The target was a TenA family transcriptional regulator from an unclassified Wolbachia, possibly one domain of it: MESFKFYIQQDALFLSDYIRTVLITASKVENCNNITPLIEVAQGAMAIMRVLYNHYFAVYSIDRGEKSLECFNFTNFLLSTSYNDTYEAITILYSCHFIYKVVIDSMKSKIKKNNRYKDWFDFYCGSLVGSGCIALESIVDEYCQKVGVNERSRMLELFGISAQFELDFWNSAYNVSKFNQVPEEH

The starting design was a helical minibinder of 94 residues: MSEEILEFLEELIEKVFKVLENNMDNMSDDLLIFFIKGLGLLKKLKKQVEIAKKYGVSDDAKKKQIKKVKKILESDAMKKLFEIVEEMEEENES

The site was a largely helical surface. Binder helix 2 ran across the target's Tyr7, Phe98, Ile99 and Phe159 toward Asp141 and Arg152, while helices 3 and 4 met the target helix carrying Leu156, Leu167, Trp170 and Tyr174. All structures were modelled, and computation rather than experiment decided whether a substitution strengthened binding, weakened it or left it unchanged.

The first variant combined I33V, L41F and K43M in helix 2. Binder Ile33 had touched target Phe4 and Tyr7, Leu41 had rested on Ala163, Glu166, Leu167 and Trp170, and Lys43 had met Val102 and hydrogen-bonded to Ser106. The combination underperformed the starting design in silico. Val33 kept its partners, but Phe41 lost Trp170 and Met43 touched only Val103. Poorer packing or the missing hydrogen bond may have been responsible.

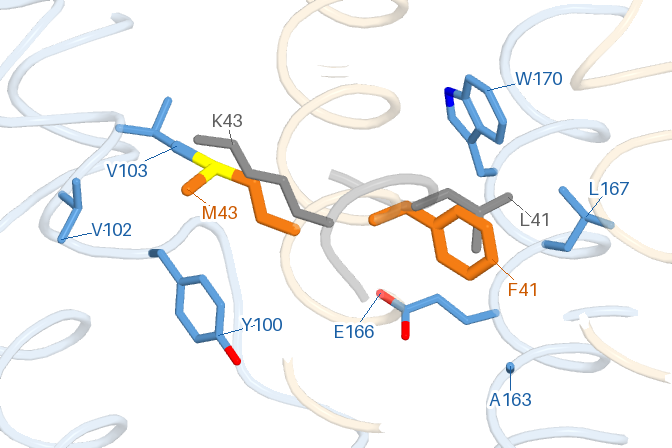
L41F and K43M near target Val102, Val103, Leu167 and Trp170, with old side chains gray, new ones orange and target residues blue. Only one of the repeated predictions is pictured each time, with dashes for its possible hydrogen bonds; the text goes by what most predictions agree on, which may be fewer bonds.

K80R altered a helix 4 lysine that lay against target Tyr174. It was predicted to be harmless. Arginine, also long and positively charged, made the same contact, and the starting design remained the running best.

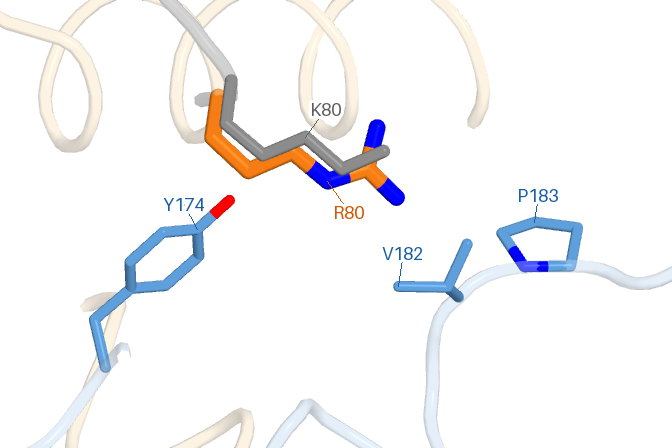
K80R with target Tyr174, Val182 and Pro183.

F34S, K47Y and Y55D came next. Binder Phe34 had contacted target Trp170 and Tyr174, and Lys47 had lain on Phe98 and formed a salt bridge with Glu137. Tyr55 had touched Cys144 and hydrogen-bonded to Asp141 and, through its backbone, to Arg152. This variant was predicted to be severely harmful. Ser34 retained only a contact with Trp170, Tyr47 traded the salt bridge for Phe159, and Asp55 had no stable partner. Removing two aromatic side chains and a charge pair probably cost too much, and target Asp141 may have repelled the new aspartate.

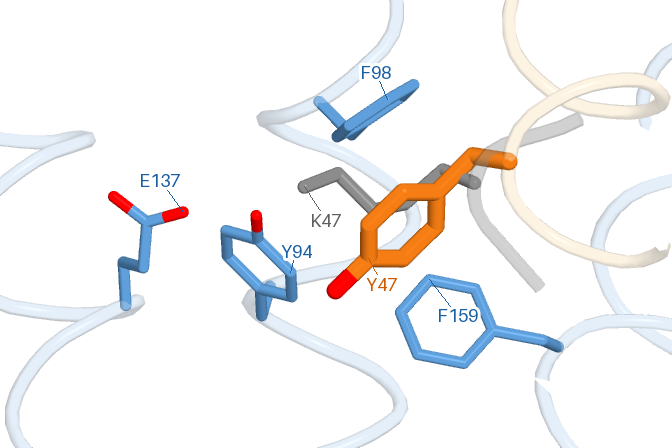
K47Y with target Tyr94, Phe98, Glu137 and Phe159.

Another variant joined K37L, G40A and K80L. Binder Lys37 had contacted target Tyr7 and Trp170, with a hydrogen bond to the former and a salt bridge to Glu166. Gly40 had grazed Ile99 and Val103, and Lys80 had met Tyr174. Predicted binding was essentially unchanged, and the set was dropped. Leu37 lay against Tyr7, Ile99 and Trp170, Ala40 reached Ile99, and Leu80 made only glancing contact. Added nonpolar packing may have offset the lost interactions.

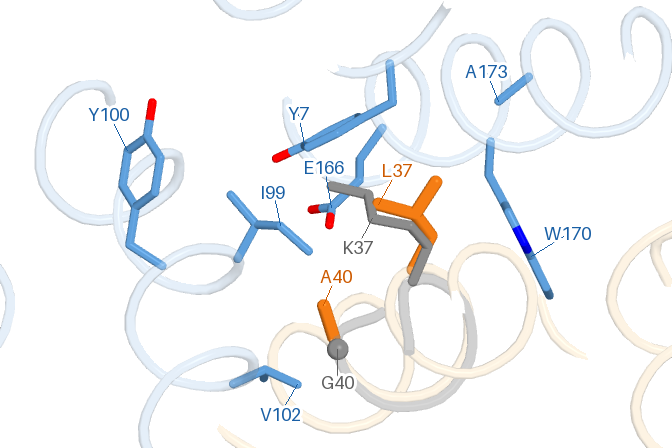
K37L and G40A among target Tyr7, Ile99, Glu166 and Trp170.

D29E was combined with two loop substitutions, G56S and S75P. Binder Asp29 had touched target Arg116 and Tyr117, the Gly56 backbone had hydrogen-bonded to Arg152, and Ser75 had met Leu167. In silico, the variant underperformed the running best. Yet Glu29 gained contacts, including a salt bridge with Arg116, and both loop positions kept theirs, so the contacts did not explain the decline. Proline restricts the backbone and might have strained its loop.

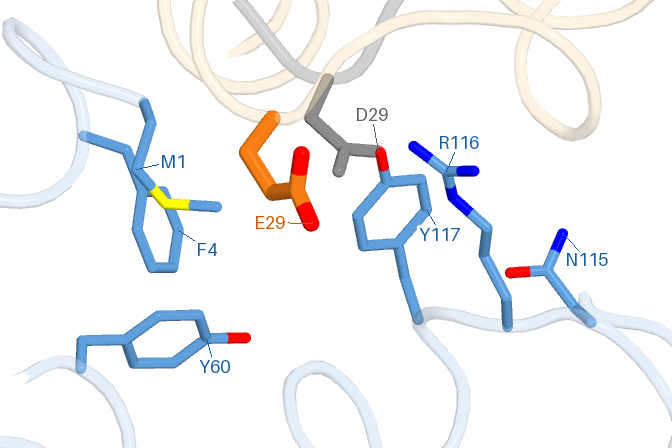
D29E with target Met1, Phe4, Arg116 and Tyr117.

D25E lengthened a helix 1 aspartate that touched target Lys112. The substitution was predicted to be harmless but was not retained. Glu25 hydrogen-bonded to target Asn115 instead, apparently exchanging one peripheral contact for another of similar value.

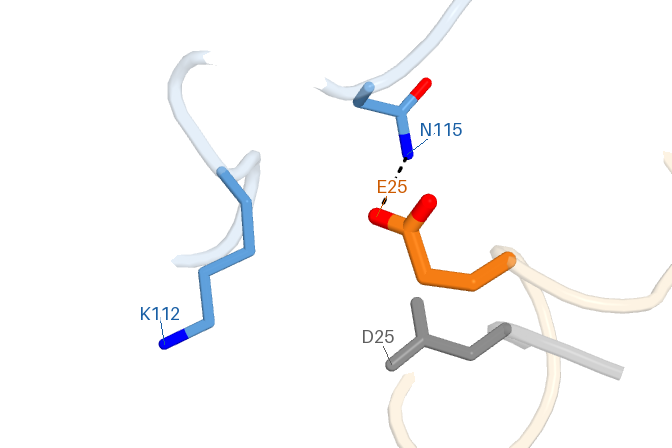
D25E with target Lys112 and Asn115.

A77I enlarged a helix 4 alanine whose only partner had been target Trp170. It was predicted to be helpful and became the running best. Ile77 kept Trp170 and also reached Leu167, Asn171 and Tyr174. The branched, nonpolar side chain probably covered a mostly hydrophobic patch that a methyl group had been too small to fill.

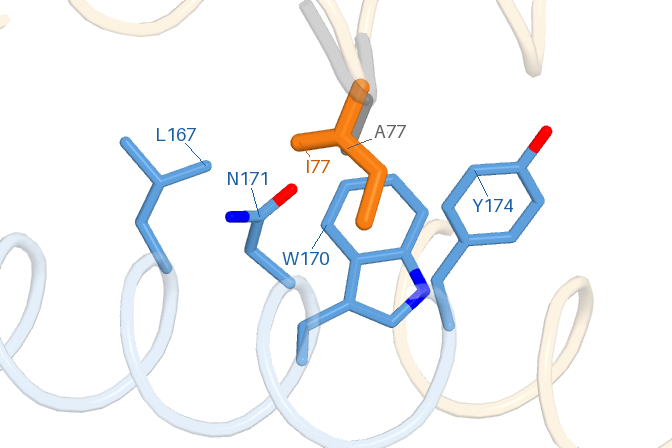
A77I with target Leu167, Trp170, Asn171 and Tyr174.

On that background came K43M, K44L and I77Q. Binder Lys43 had contacted target Val102 and Ser106, and Ile77 had occupied the patch just described. Lys44 had lain against Ser95, Phe159 and Ala163, hydrogen-bonding to Ser162 and the Ser95 backbone. The variant performed on a par with the running best in silico and was set aside. Met43 met Phe98 and Val102, Leu44 gave up the hydrogen bonds but reached Phe98 and Ile99, and Gln77 kept all its predecessor's partners except Tyr174. Gains and losses may have cancelled, or length may have mattered more than polarity at position 77.

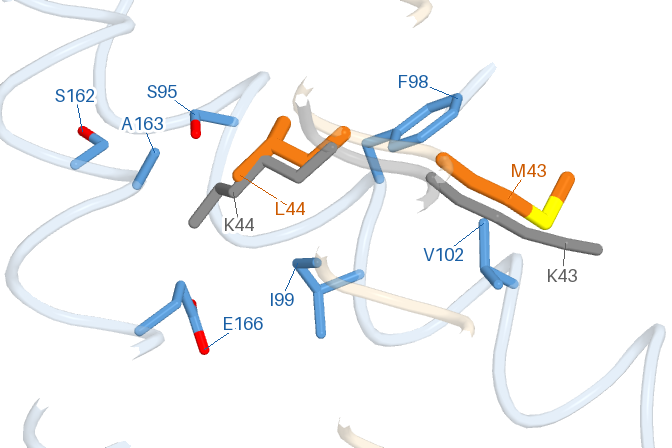
K44L and K43M near target Ser95, Phe98, Ile99 and Val102.

M24A, G40A and K68E were tried together. Binder Met24 had rested on target Met107, Ile111 and Phe121, Gly40 had brushed Ile99 and Val103, and Lys68 had touched Gly160. The set was predicted to be harmless, leaving the running best in place. Ala24 and Glu68 scarcely reached the target, while Ala40 met Ile99 and binder Lys64 gained a salt bridge with target Glu157. Either the methionine contributed little or these gains compensated.

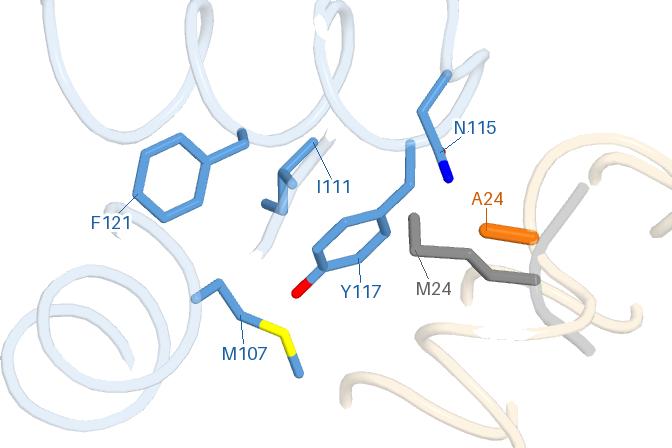
M24A with target Met107, Ile111, Tyr117 and Phe121.

I36S, K37Y and K44F all lay in helix 2. In the running best, binder Ile36 had touched target Trp120 and Phe121, Lys37 had met Tyr7 and Trp170, and Lys44 had made its contacts around Ser95 and Ser162. This variant outperformed the running best in silico and replaced it. Ser36 touched Val103. Tyr37 lay among Tyr7, Ile99, Val103, Phe169 and Trp170 and hydrogen-bonded to Glu166, while Phe44 fitted against Ser95, Phe98, Ile99, Phe159, Ser162 and Ala163.

Rings plausibly filled these largely nonpolar spaces without the cost of burying a charge. Leucine at either position had appeared only in neutral variants, which suggested that hydrophobicity alone might not suffice. No member of the trio was tested separately, however, so the gain belonged to the group.

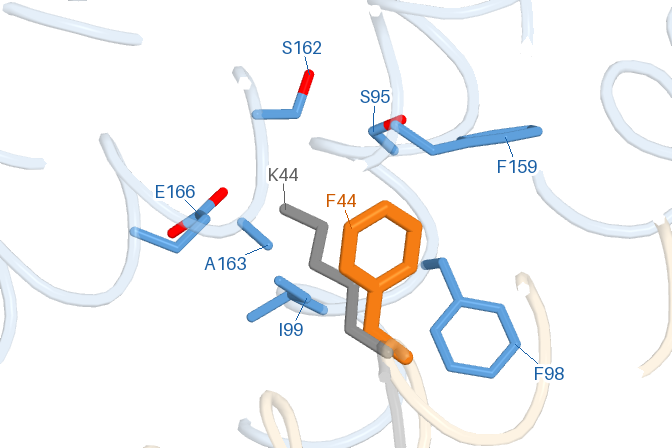
K44F among target Ser95, Phe98, Ile99, Phe159, Ser162 and Ala163.

D29E was then made alone, where binder Asp29 now touched only target Phe4. It was predicted to be harmless and was not adopted. Glu29 added Tyr117 and a hydrogen bond to Asn115, perhaps too exposed to solvent to matter. Although the background differed, this suggested that the loop substitutions had caused the decline when D29E was first tried.

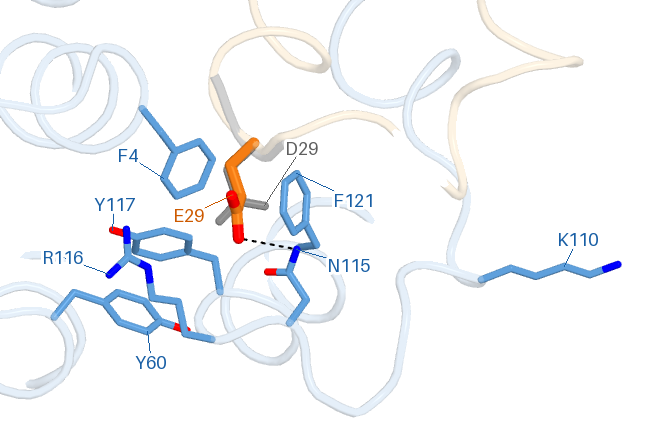
D29E with target Phe4, Asn115 and Tyr117.

The next variant carried I72W, M78S and L81N. Binder Ile72 had contacted target Ala163 and Leu167, and both Met78 and Leu81 had leaned on Trp170. It underperformed in silico by a wide margin. Trp72 hydrogen-bonded to Gln164 but lost Leu167, and neither Ser78 nor Asn81 maintained a contact. Binder Asp30 also lost its hydrogen bonds to the target's N-terminal backbone. Stripping nonpolar cover from Trp170 was a likely cause, although the bulky Trp72 could also have disturbed the fit.

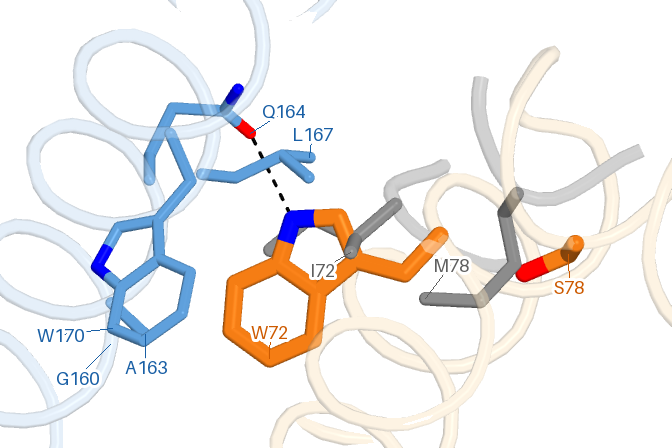
I72W and M78S near target Ala163, Gln164, Leu167 and Trp170.

Q48M, I51F and G56E followed. Binder Gln48 and Ile51 had both touched target Phe159, and the Gly56 backbone had bonded to Arg152. The variant matched the running best in silico without displacing it. Met48 added Gly160, Phe51 added Cys144 and Leu156, and Glu56 added Val149. Meanwhile binder Ala52 lost Leu156 and Tyr55 lost its backbone bond to Arg152, so the larger side chains may simply have redistributed the packing.

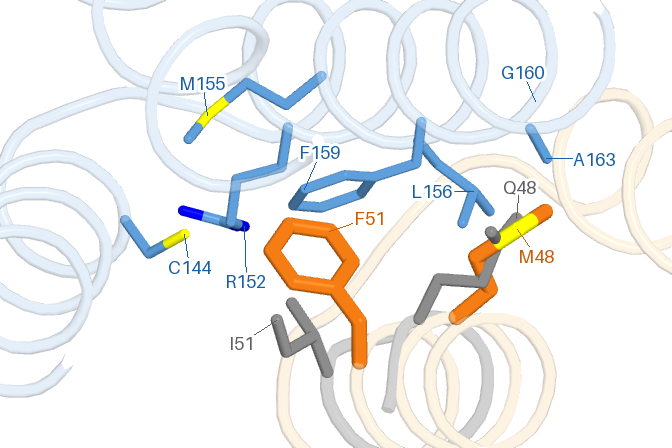
I51F and Q48M near target Cys144, Leu156, Phe159 and Gly160.

A61V enlarged a helix 3 alanine adjoining target Ser153. It was predicted to be neutral and was not kept. Val61 reached Leu156, but binder Val57 lost contact with Ser153, as did the backbone of Ser58. The extra bulk seemed to gain one contact by displacing others.

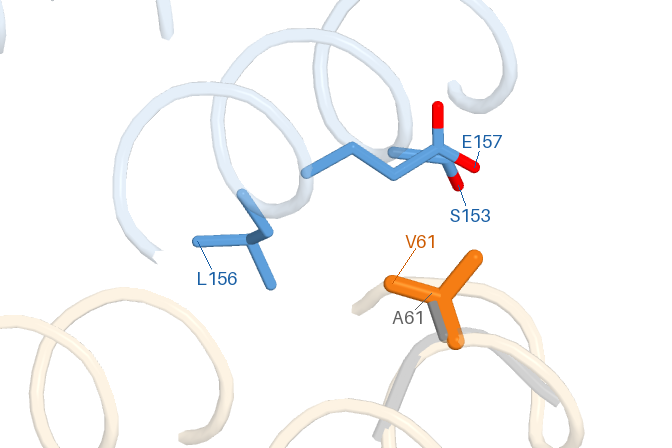
A61V with target Ser153, Leu156 and Glu157.

D25E was revisited on the current background, where binder Asp25 only skimmed target Lys110. The substitution was predicted to be harmless, and the running best stood. Glu25 formed a salt bridge with Lys112, but charge pairs at the rim of an interface compete with water and often yield little.

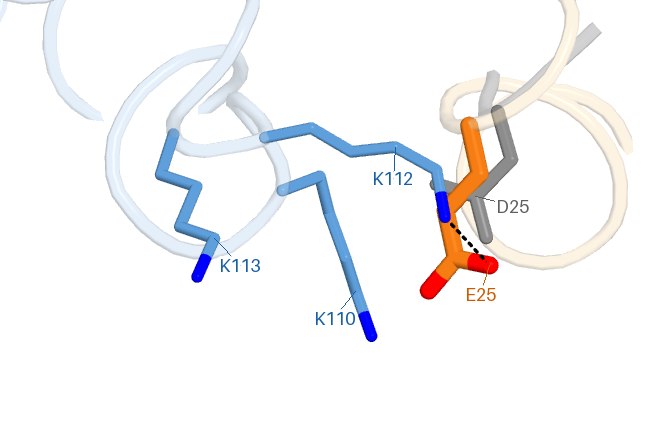
D25E with target Lys110, Lys112 and Lys113.

I51F was also tested by itself, replacing the isoleucine that rested on target Phe159. In silico it made no appreciable difference and was left out. The ring reached Cys144, Met155 and Leu156 as well as Phe159, while binder Lys68 lost a hydrogen bond to target Gln164. Isoleucine may already have supplied the useful packing here.

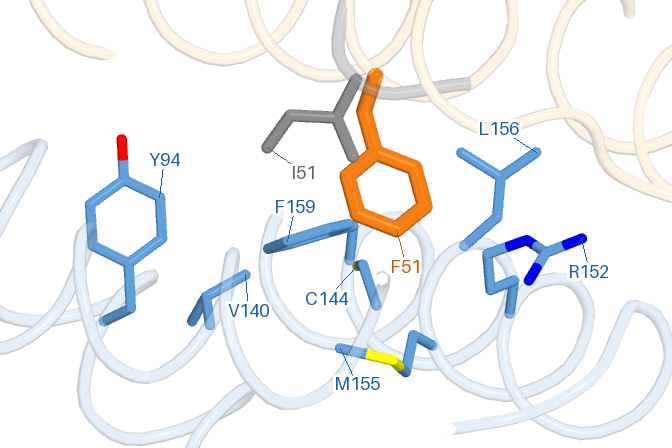
I51F among target Cys144, Met155, Leu156 and Phe159.

D29E, G40A and G56D formed a further variant. Binder Asp29 had met target Phe4, Gly40 had lightly touched Phe98, Ile99 and Val102, and the Gly56 backbone had bonded to Arg152. Together they were predicted to be harmless, and none was carried forward. Glu29 reached Asn115, Tyr117 and Phe121, Ala40 settled against Ile99 and Val102, and Asp56 preserved the backbone bond. Binder Tyr55 lost some contact with target Asp141 and Arg152, possibly offsetting the additions.

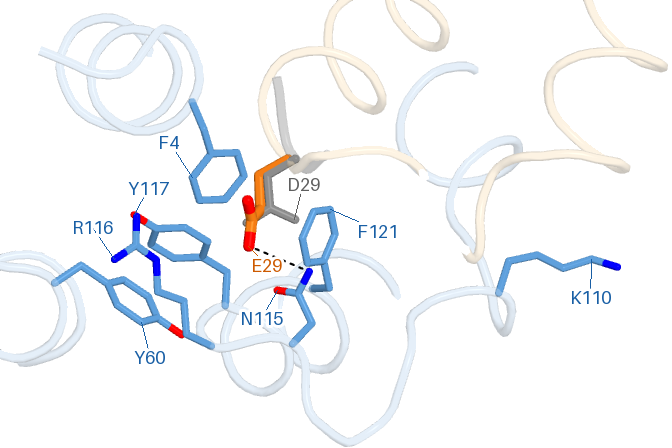
D29E with target Phe4, Asn115, Tyr117 and Phe121.

D25E was next combined with L39Y and G56E. Binder Asp25 had grazed target Lys110, Leu39 had touched Val102, and Gly56 had made its backbone bond to Arg152. This variant neither outperformed nor underperformed in silico. Glu25 remained marginal, Tyr39 added Ser106, and Glu56 added Val149, while binder Tyr55 again lost contacts. The bond from position 56 persisted, as expected for an interaction made by the backbone.

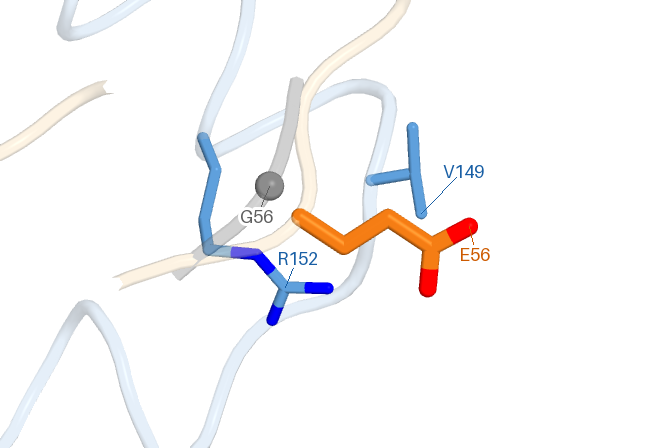
G56E with target Val149 and Arg152.

The best design overall carried I36S, K37Y, K44F and A77I, and it outperformed the starting design in silico with a confidently modelled interface: MSEEILEFLEELIEKVFKVLENNMDNMSDDLLIFFSYGLGLLKFLKKQVEIAKKYGVSDDAKKKQIKKVKKILESDIMKKLFEIVEEMEEENES

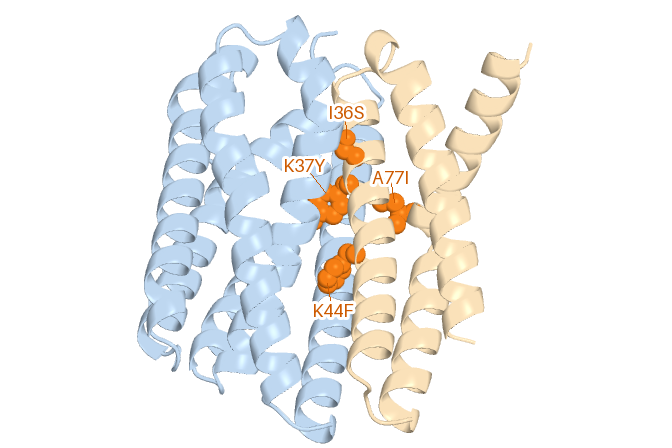
The final complex, with the target pale blue, the binder pale orange and the side chains that differ from the start as orange spheres.

For this target, the predictions favored broad nonpolar coverage of the central surface. Isoleucine at binder position 77, against target Leu167, Trp170 and Tyr174, was the only substitution predicted to help on its own. Also favored, as a group with Ser36, were a tyrosine at 37 that could pack near target Tyr7 and bond to Glu166, and a phenylalanine at 44 among Phe98, Ile99 and Phe159.

The predictions likewise favored keeping binder Phe34, Leu41, Met78 and Leu81 around target Trp170, Ile72 against Leu167, Lys47 paired with Glu137, and Tyr55 beside Asp141 and Arg152, although these were changed only in combinations. The features to avoid were those of the most harmful sets, chiefly small polar residues at 34, 55, 78 and 81, with further caution over larger rings at 41 and 72 and proline at 75. Longer acidic side chains at 25 and 29, or more bulk at 51 and 61, added contacts without improving predicted binding.